Minibinder replacements against a NusG-like protein

The target is a NusG-like N-terminal domain-containing protein from Bacillaceae.

Target sequence: MTEWSEDLKYKTGWFACKVTSGHEMKVANELKKLIQHPKWSQYIFDVFVPTEKTVDKKGKEKLKVLIKENIYIKMVLTQDVYSAIKIEGFRTPLPPKDPSPVPEEQMQGLFRFRND

Starting binder: NFFDDADDFRSALQMFVLTLRHAIEEGDPDGRRLARTARDQLEVAEAGAPESILENEEVRETVRELRRLIRRLLR

Structure prediction before any mutation:
């Protein structure tokens, strides 16, 4: 279990986070519940998975995950928040040993793939 | 070192690959700015990774693709 020292400054912004392959939407949907939670809503603001709308060969609309094993969380990343988001299927914010927010302009480019 | 797994390093780069490919495909007027940010972030990521990760063949392939996209947008 990764524990950050209290010497580490907390960071705020959008974080790329690694999840188990194939579980991107499942993990993201569970974490979205924290946005509405009385305690966690102050720290966890949004969850996003880049997707593309597709139609399978049977004609059914589906969302295709565009970046496998990744989700994006807008949050104040403290040790307590880290513990709250480490649910089944969640692996780690990136980089694992010193997570860094994704630059805002890069997130704006990703939001074109927002379908939730 | 911020990374100890080659797959985590590649995962951190995948968003840049997606966004730059899209910028090229759509002729995004901000494509050059996005490429400069991706270039700067790649430098930070490479500086924070051990040689064993940077020598991984799948990492090398991803970095090559990302650099190709950057070069195309910046000319």
């Amino acid at each position: 279990m990764t524990e950050w020292s209290e010497d580490l400054k907390y960071k705020t912004g959008w974080f790329a986070c690694k999840v188990t392959s194939g579980h991107e939407m499942k993990v993201a949907n569970e974490l979205k519940k924290l946005i509405q939670h009385p305690k966690w809503s102050q720290y966890i603001f949004d969850v996003f998975v880049p997707t593309e709308k597709t139609v399978d060969k049977k004609g059914k609309e589906k969302l295709k995950v565009l970046i496998k094993e990744n989700i994006y969380i807008k949050m104040v990343l403290t040790q307590d928040v880290y513990s709250a988001i480490k649910i089944e299927g969640f692996r780690t914010p990136l980089p694992p040993k010193d997570p860094s927010p994704v630059p805002e302009e890069q997130m704006q480019g990703l939001f074109r793939f927002r379908n939730d | 070192n911020f990374f100890d797994d080659a797959d985590d390093f590649r995962s951190a780069l995948q968003m840049f690959v997606l966004t730059l490919r899209h910028a090229i495909e759509e002729g995004d007027p901000d494509g050059r700015r996005l490429a400069r940010t991706a270039r700067d972030q790649l430098e930070v990521a490479e500086a924070g990774a051990p040689e064993s990760i940077l020598e991984n063949e799948e990492v090398r392939e991803t970095v090559r693709e990302l650099r190709r996209l950057i070069r195309r947008l910046l000319r």

All structures and binding effects here are computed, not measured, and may be mistaken.

1. With F2→R + S11→T + H22→F + L34→K, the binder's predicted affinity falls sharply. Originally, binder F2 rests against target P95 and D98, while binder S11, H22 and L34 hydrogen-bond to target N70, R112 and Q106, respectively. The candidate has no reliable placement, and no single replacement can be blamed. The starting binder remains the incumbent, the best design so far.

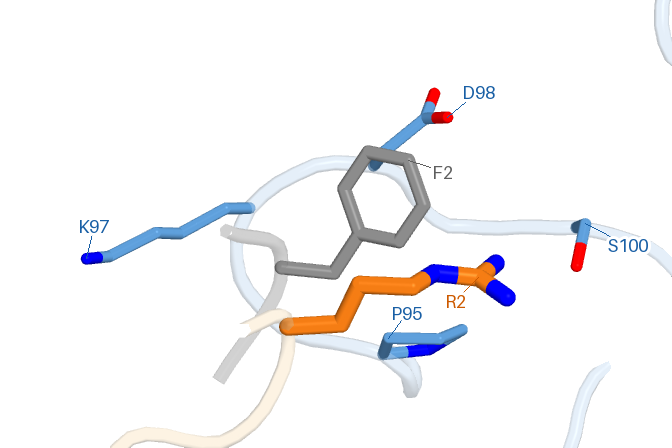
F2→R near target P95, K97, D98 and S100, with the old side chain gray, the new one orange and target residues blue. Here and below, any dashes link polar atoms that lie close in one sampled model; a bond that most other predictions lack is treated as absent in the text.

2. Here F16→L + L18→W lowers predicted binding. In the binder's first helix, F16 meets target Q106, and L18 lies against target L66, I67 and F113. Tryptophan may be too bulky for that hydrophobic patch, but its position is uncertain and its effect is not isolated. Neither replacement is kept.

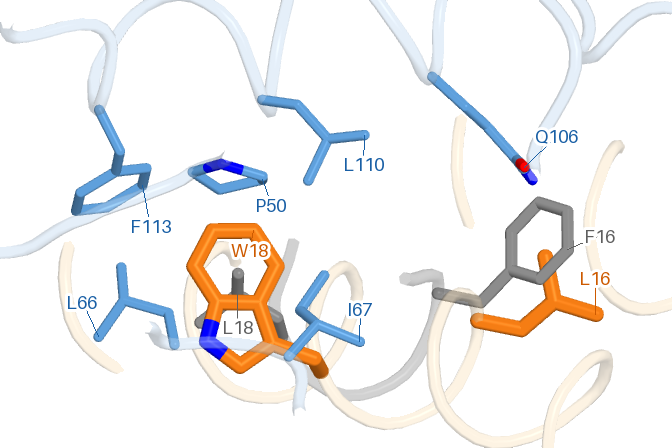
F16→L + L18→W with target P50, L66, I67, Q106, L110 and F113.

3. Candidate Q14→Y + L18→I gives a large loss in predicted affinity. Both original residues touch target I67 from the first helix. An added ring or a β-branched side chain could disturb this packing, though the new contacts are unresolved. The incumbent stands.

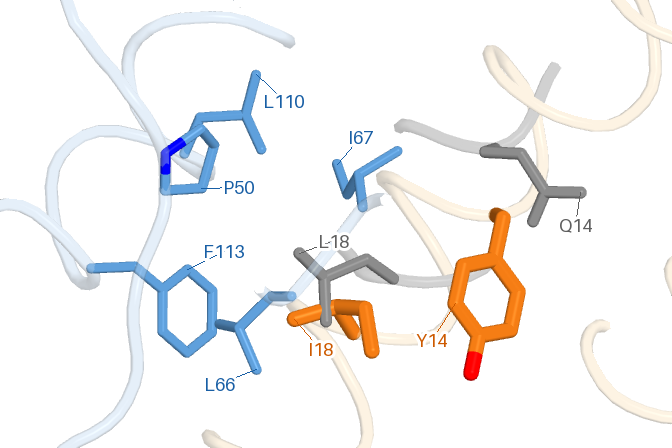
Q14→Y + L18→I with target P50, L66, I67, L110 and F113.

4. H22→Y probably leaves the binder holding the target less tightly, according to the prediction. Binder H22, in the first helix, lies against target R112 and F113 and hydrogen-bonds to the arginine. Tyrosine cannot be placed with confidence in this background, so the cause stays open. It is set aside.

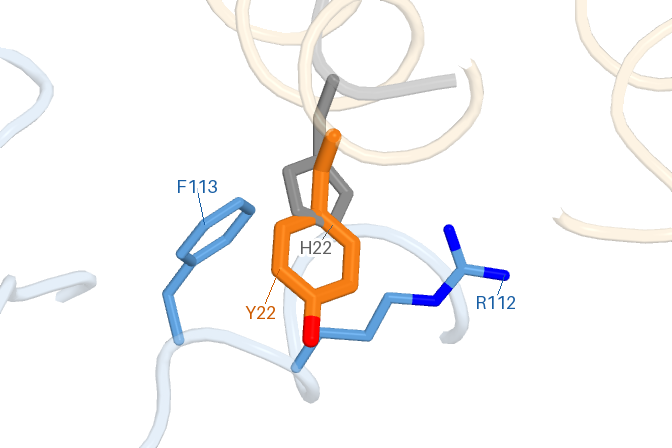
H22→Y beside target R112 and F113.

5. The modelled grip of the D7→S candidate loosens. Binder D7, early in the first helix, has a backbone hydrogen bond with target K18. Removing a negative charge near lysine might cost attraction in this sequence, but no dependable geometry confirms it. The incumbent is unchanged.

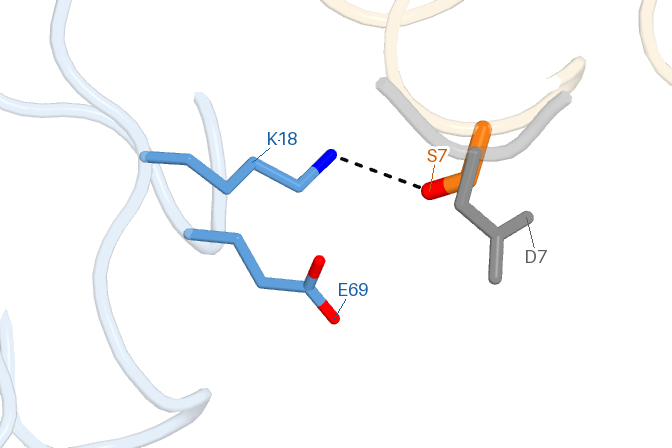
D7→S beside target K18 and E69.

6. Carrying R33→E, the computed complex appears less stable than the incumbent's. Binder R33, in the second helix, has no persistent target partner, and the candidate's binding mode is uncertain. Contacts do not explain the loss, and the charge reversal is not adopted.

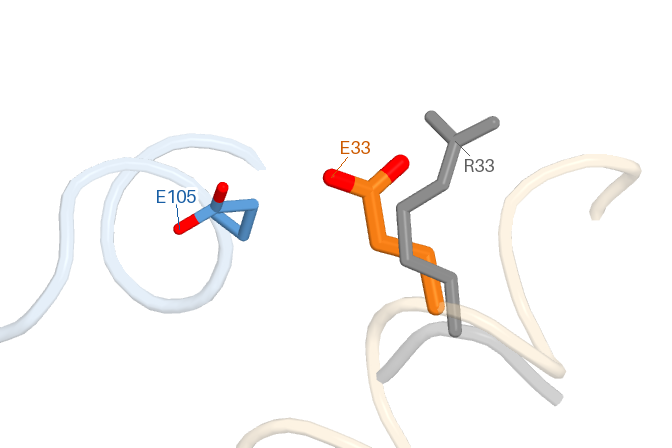
R33→E with target E105.

7. With T19→E, predicted affinity falls steeply. Binder T19, in the first helix, hydrogen-bonds to target Q106 and sits against target G109 and L110. The new arrangement is unresolved, but a longer, charged side chain plausibly suits this close, partly nonpolar site poorly. Threonine stays.

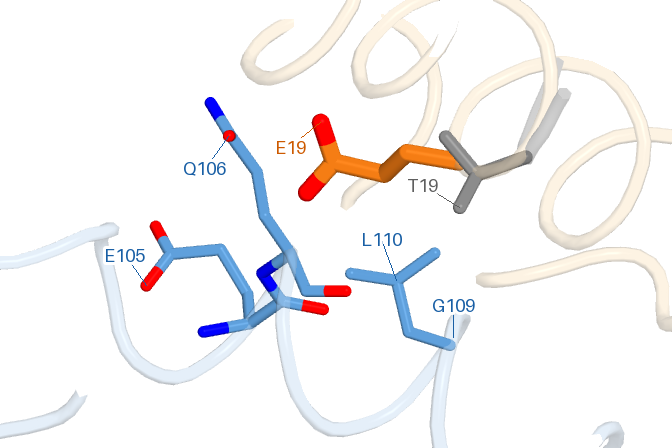
T19→E among target E105, Q106, G109 and L110.

8. Here N1→E + D8→Q lowers expected binding. The binder's terminal N1 only grazes target K97, whereas its first-helix D8 forms a salt bridge with target K18 and contacts target L94 and P96. Neutral glutamine cannot keep that charge pair, a possible cause, although the replacements are not separated and the placement is doubtful. Both are dropped.

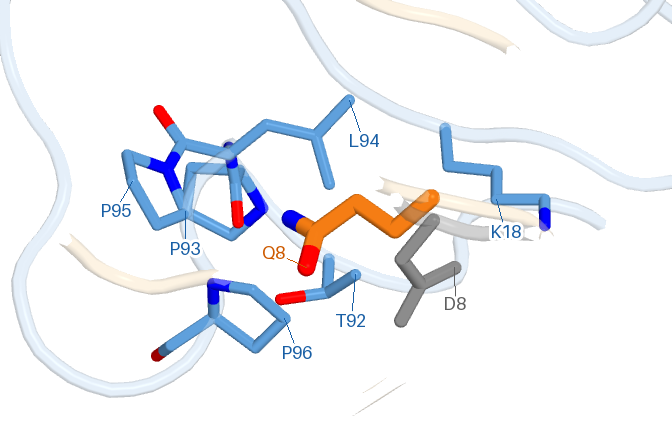
D8→Q overlaid on the incumbent's pose, with target K18, T92, P93, L94, P95 and P96.

9. Candidate F3→T + A38→I brings a large predicted affinity loss. Binder loop residue F3 leans on target P95 and P96, and second-helix A38 just brushes target Q106. Lost aromatic packing and crowding by isoleucine are both possible, with no trustworthy structure to decide between them. The incumbent holds.

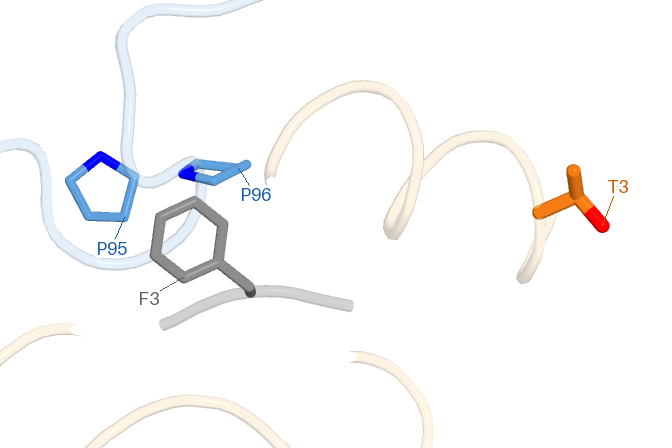
F3→T overlaid on the incumbent's pose, with target P95 and P96.

10. F3→W + S11→T + H22→S + A38→V is predicted to leave the binder less tightly bound. Serine is probably too small to cover target R112 and F113 as binder H22 does. However, the binder also changes beside target P95, N70 and Q106, and the new contacts are unknown. None of these replacements is retained.

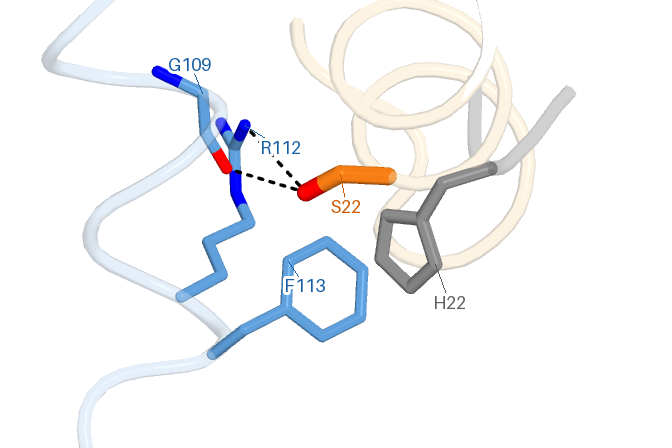
H22→S with target G109, R112 and F113.

11. The computed grip of the F2→Y + D7→G candidate loosens. Binder F2 pairs backbone to backbone with target K97, and binder D7 bonds to target K18. Glycine could fray the first helix, though this is conjecture for a paired change with no settled pose. The starting binder stays.

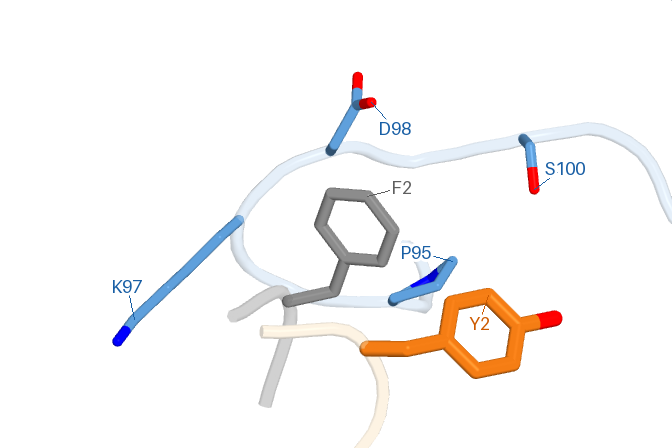
F2→Y with target P95, K97, D98 and S100.

12. Carrying D8→N + F16→E, the modelled complex appears far less stable than the incumbent's. The first helix loses the charge that pairs with target K18 and trades the ring against target Q106 for a carboxylate. Either could hurt, and the resulting geometry is unclear. The pair is discarded.

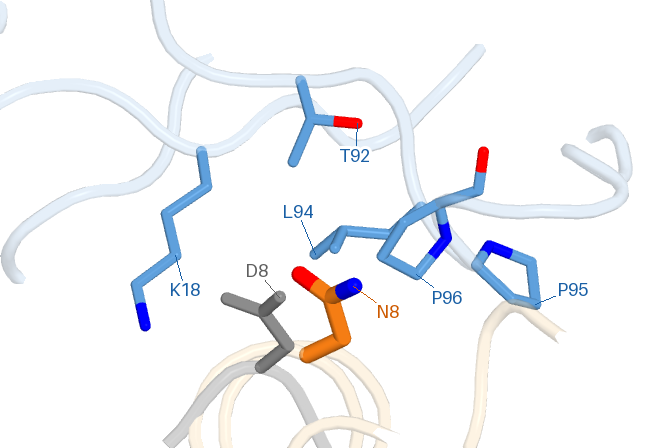
D8→N overlaid on the incumbent's pose, with target K18, T92, L94, P95 and P96.

13. With D5→S + F16→P, predicted affinity rises greatly. Binder loop residue D5 only skims target R91, and serine has no lasting contact. Binder P16 touches target Q106, as phenylalanine did. Elsewhere, target K18 gains a hydrogen bond from binder S11 and a salt bridge from binder D7, which also nears the like-charged target E69. Binder M15 and L18 lose target V102 and F113, respectively, and binder T19 loses its hydrogen bond to target Q106. Proline often bends a helix and may reseat this one, but neither replacement is tested alone. This candidate becomes the incumbent.

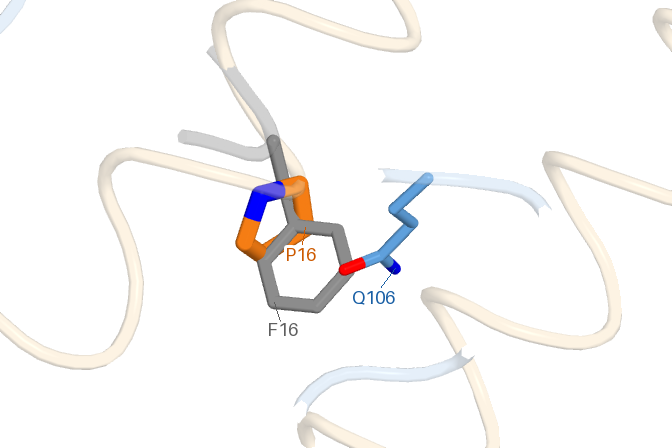
F16→P beside target Q106.

14. Here D8→A + T19→V lowers predicted binding. Alanine keeps target P96 but loses target L94, while valine extends position 19's packing from target Q106 to G109 and L110. Among other shifts, binder D28 gains a salt bridge to target R112, and binder R33 loses its bridge to target E105. Trimming D8 may cost more than the added packing returns, though the effects are confounded. Neither replacement goes forward.

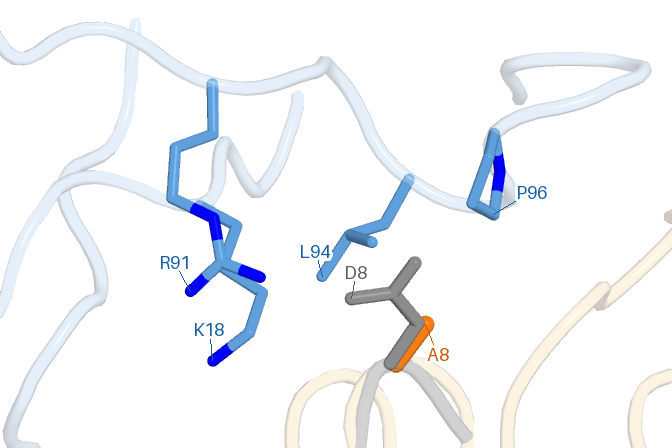
D8→A with target K18, R91, L94 and P96.

15. Candidate F2→E yields a predicted affinity gain. Like phenylalanine, this loop glutamate contacts target P95 and D98 and shares a backbone hydrogen bond with target K97, so the ring seems dispensable. The new charge sits near the negative target D98, normally a penalty, leaving the gain unexplained by contacts. E2 joins the incumbent.

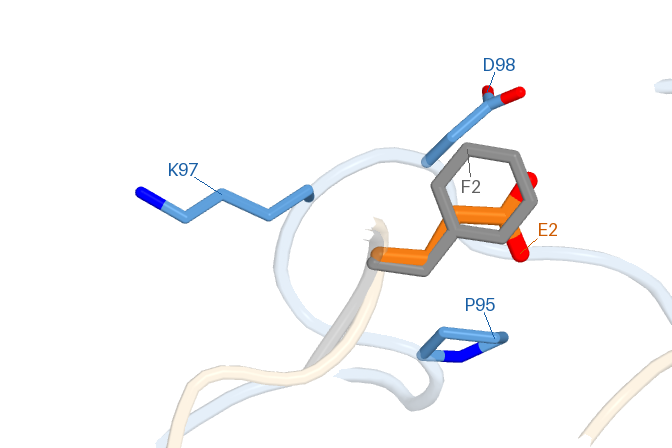
F2→E with target P95, K97 and D98.

16. D7→S + M15→H + H22→Y + R33→E is expected to leave the binder more tightly bound. In the first helix, H15 keeps methionine's packing against target Y72, Q106 and L110, exchanges target M107 for V102, and adds hydrogen bonds to target Y72 and Q106. A polar ring plausibly suits this mixed surface. Binder S7 hydrogen-bonds to target K18 in place of the salt bridge and removes the like-charge pairing with target E69. Binder Y22 settles against target R112 and F113, which the incumbent's histidine hardly reaches. Binder L18 regains target F113, and binder T19 reaches target L110.

Against this, binder E33 turns a salt bridge with target E105 into a like-charge approach, binder S11 loses its bond to target K18, and binder P16 leaves target Q106. The replacements at 7, 22 and 33 each fared worse alone in the starting binder, so H15 may outweigh them, or the altered background may accommodate them. All four are carried forward.

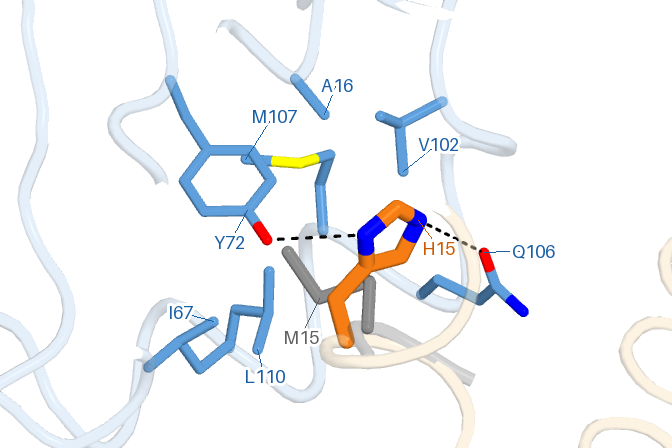
M15→H among target A16, I67, Y72, V102, Q106, M107 and L110.

17. The predicted grip of the F3→M + T19→L candidate neither tightens nor loosens appreciably. Methionine gives up the loop's packing against target P95 and P96. Binder E2 loses both its backbone bond to target K97 and its like-charge approach to target D98. Leucine keeps target Q106 and L110 and adds G109, while binder E33 now touches target E105. Gains and losses may cancel, and the incumbent stays.

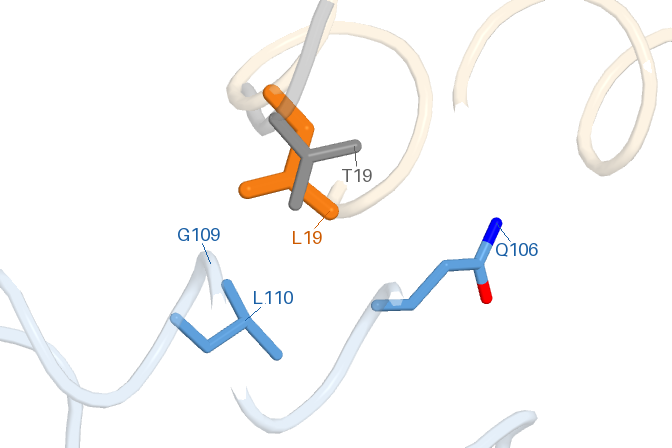
T19→L with target Q106, G109 and L110.

Candidate 16 is the best overall, carrying F2→E + D5→S + D7→S + M15→H + F16→P + H22→Y + R33→E. It is predicted to bind far better than the starting binder, with a confidently modelled interface.

Final binder: NEFDSASDFRSALQHPVLTLRYAIEEGDPDGRELARTARDQLEVAEAGAPESILENEEVRETVRELRRLIRRLLR

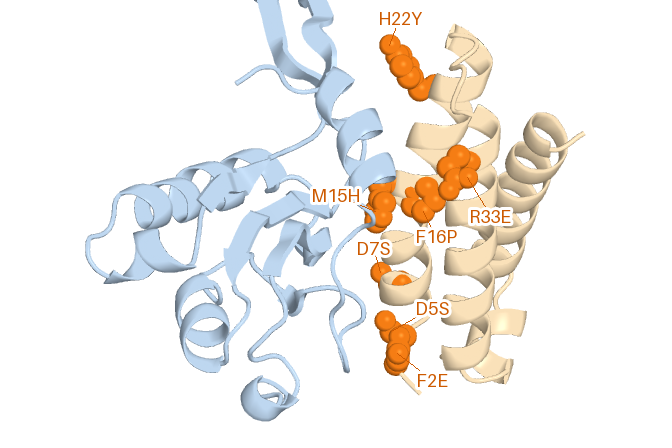
The final complex, with the target pale blue, the binder pale orange and side chains that differ from the start as orange spheres.

The predictions favor an interface carried by the binder's first helix. At its center, a hydrogen-bonding ring at 15 meets target Y72 and Q106, leucine at 18 covers target L66, I67, L110 and F113, and a ring at 22 lies against target R112 and F113. Earlier in the helix, small polar S7 and acidic D8 engage target K18, and binder S11 bonds to target N70. Position 19 appears to need an uncharged side chain, and proline at 16 is favored together with serine at 5.

At the edges, the favored binder has glutamate at 2, whose backbone pairs with target K97, and phenylalanine at 3 against target P95 and P96, although that ring may be replaceable. Binder D28 pairs with target R112, and the polar second-helix residues T37 and Q41 hydrogen-bond to target E105 and Q106, respectively.

The clearest thing to avoid is glutamate at 19. Replacing binder D8 or L18 is also disfavored, though only combined changes support this. S7, Y22 and E33 should not be assumed to help individually, since each lowers predicted binding when placed alone in the starting binder.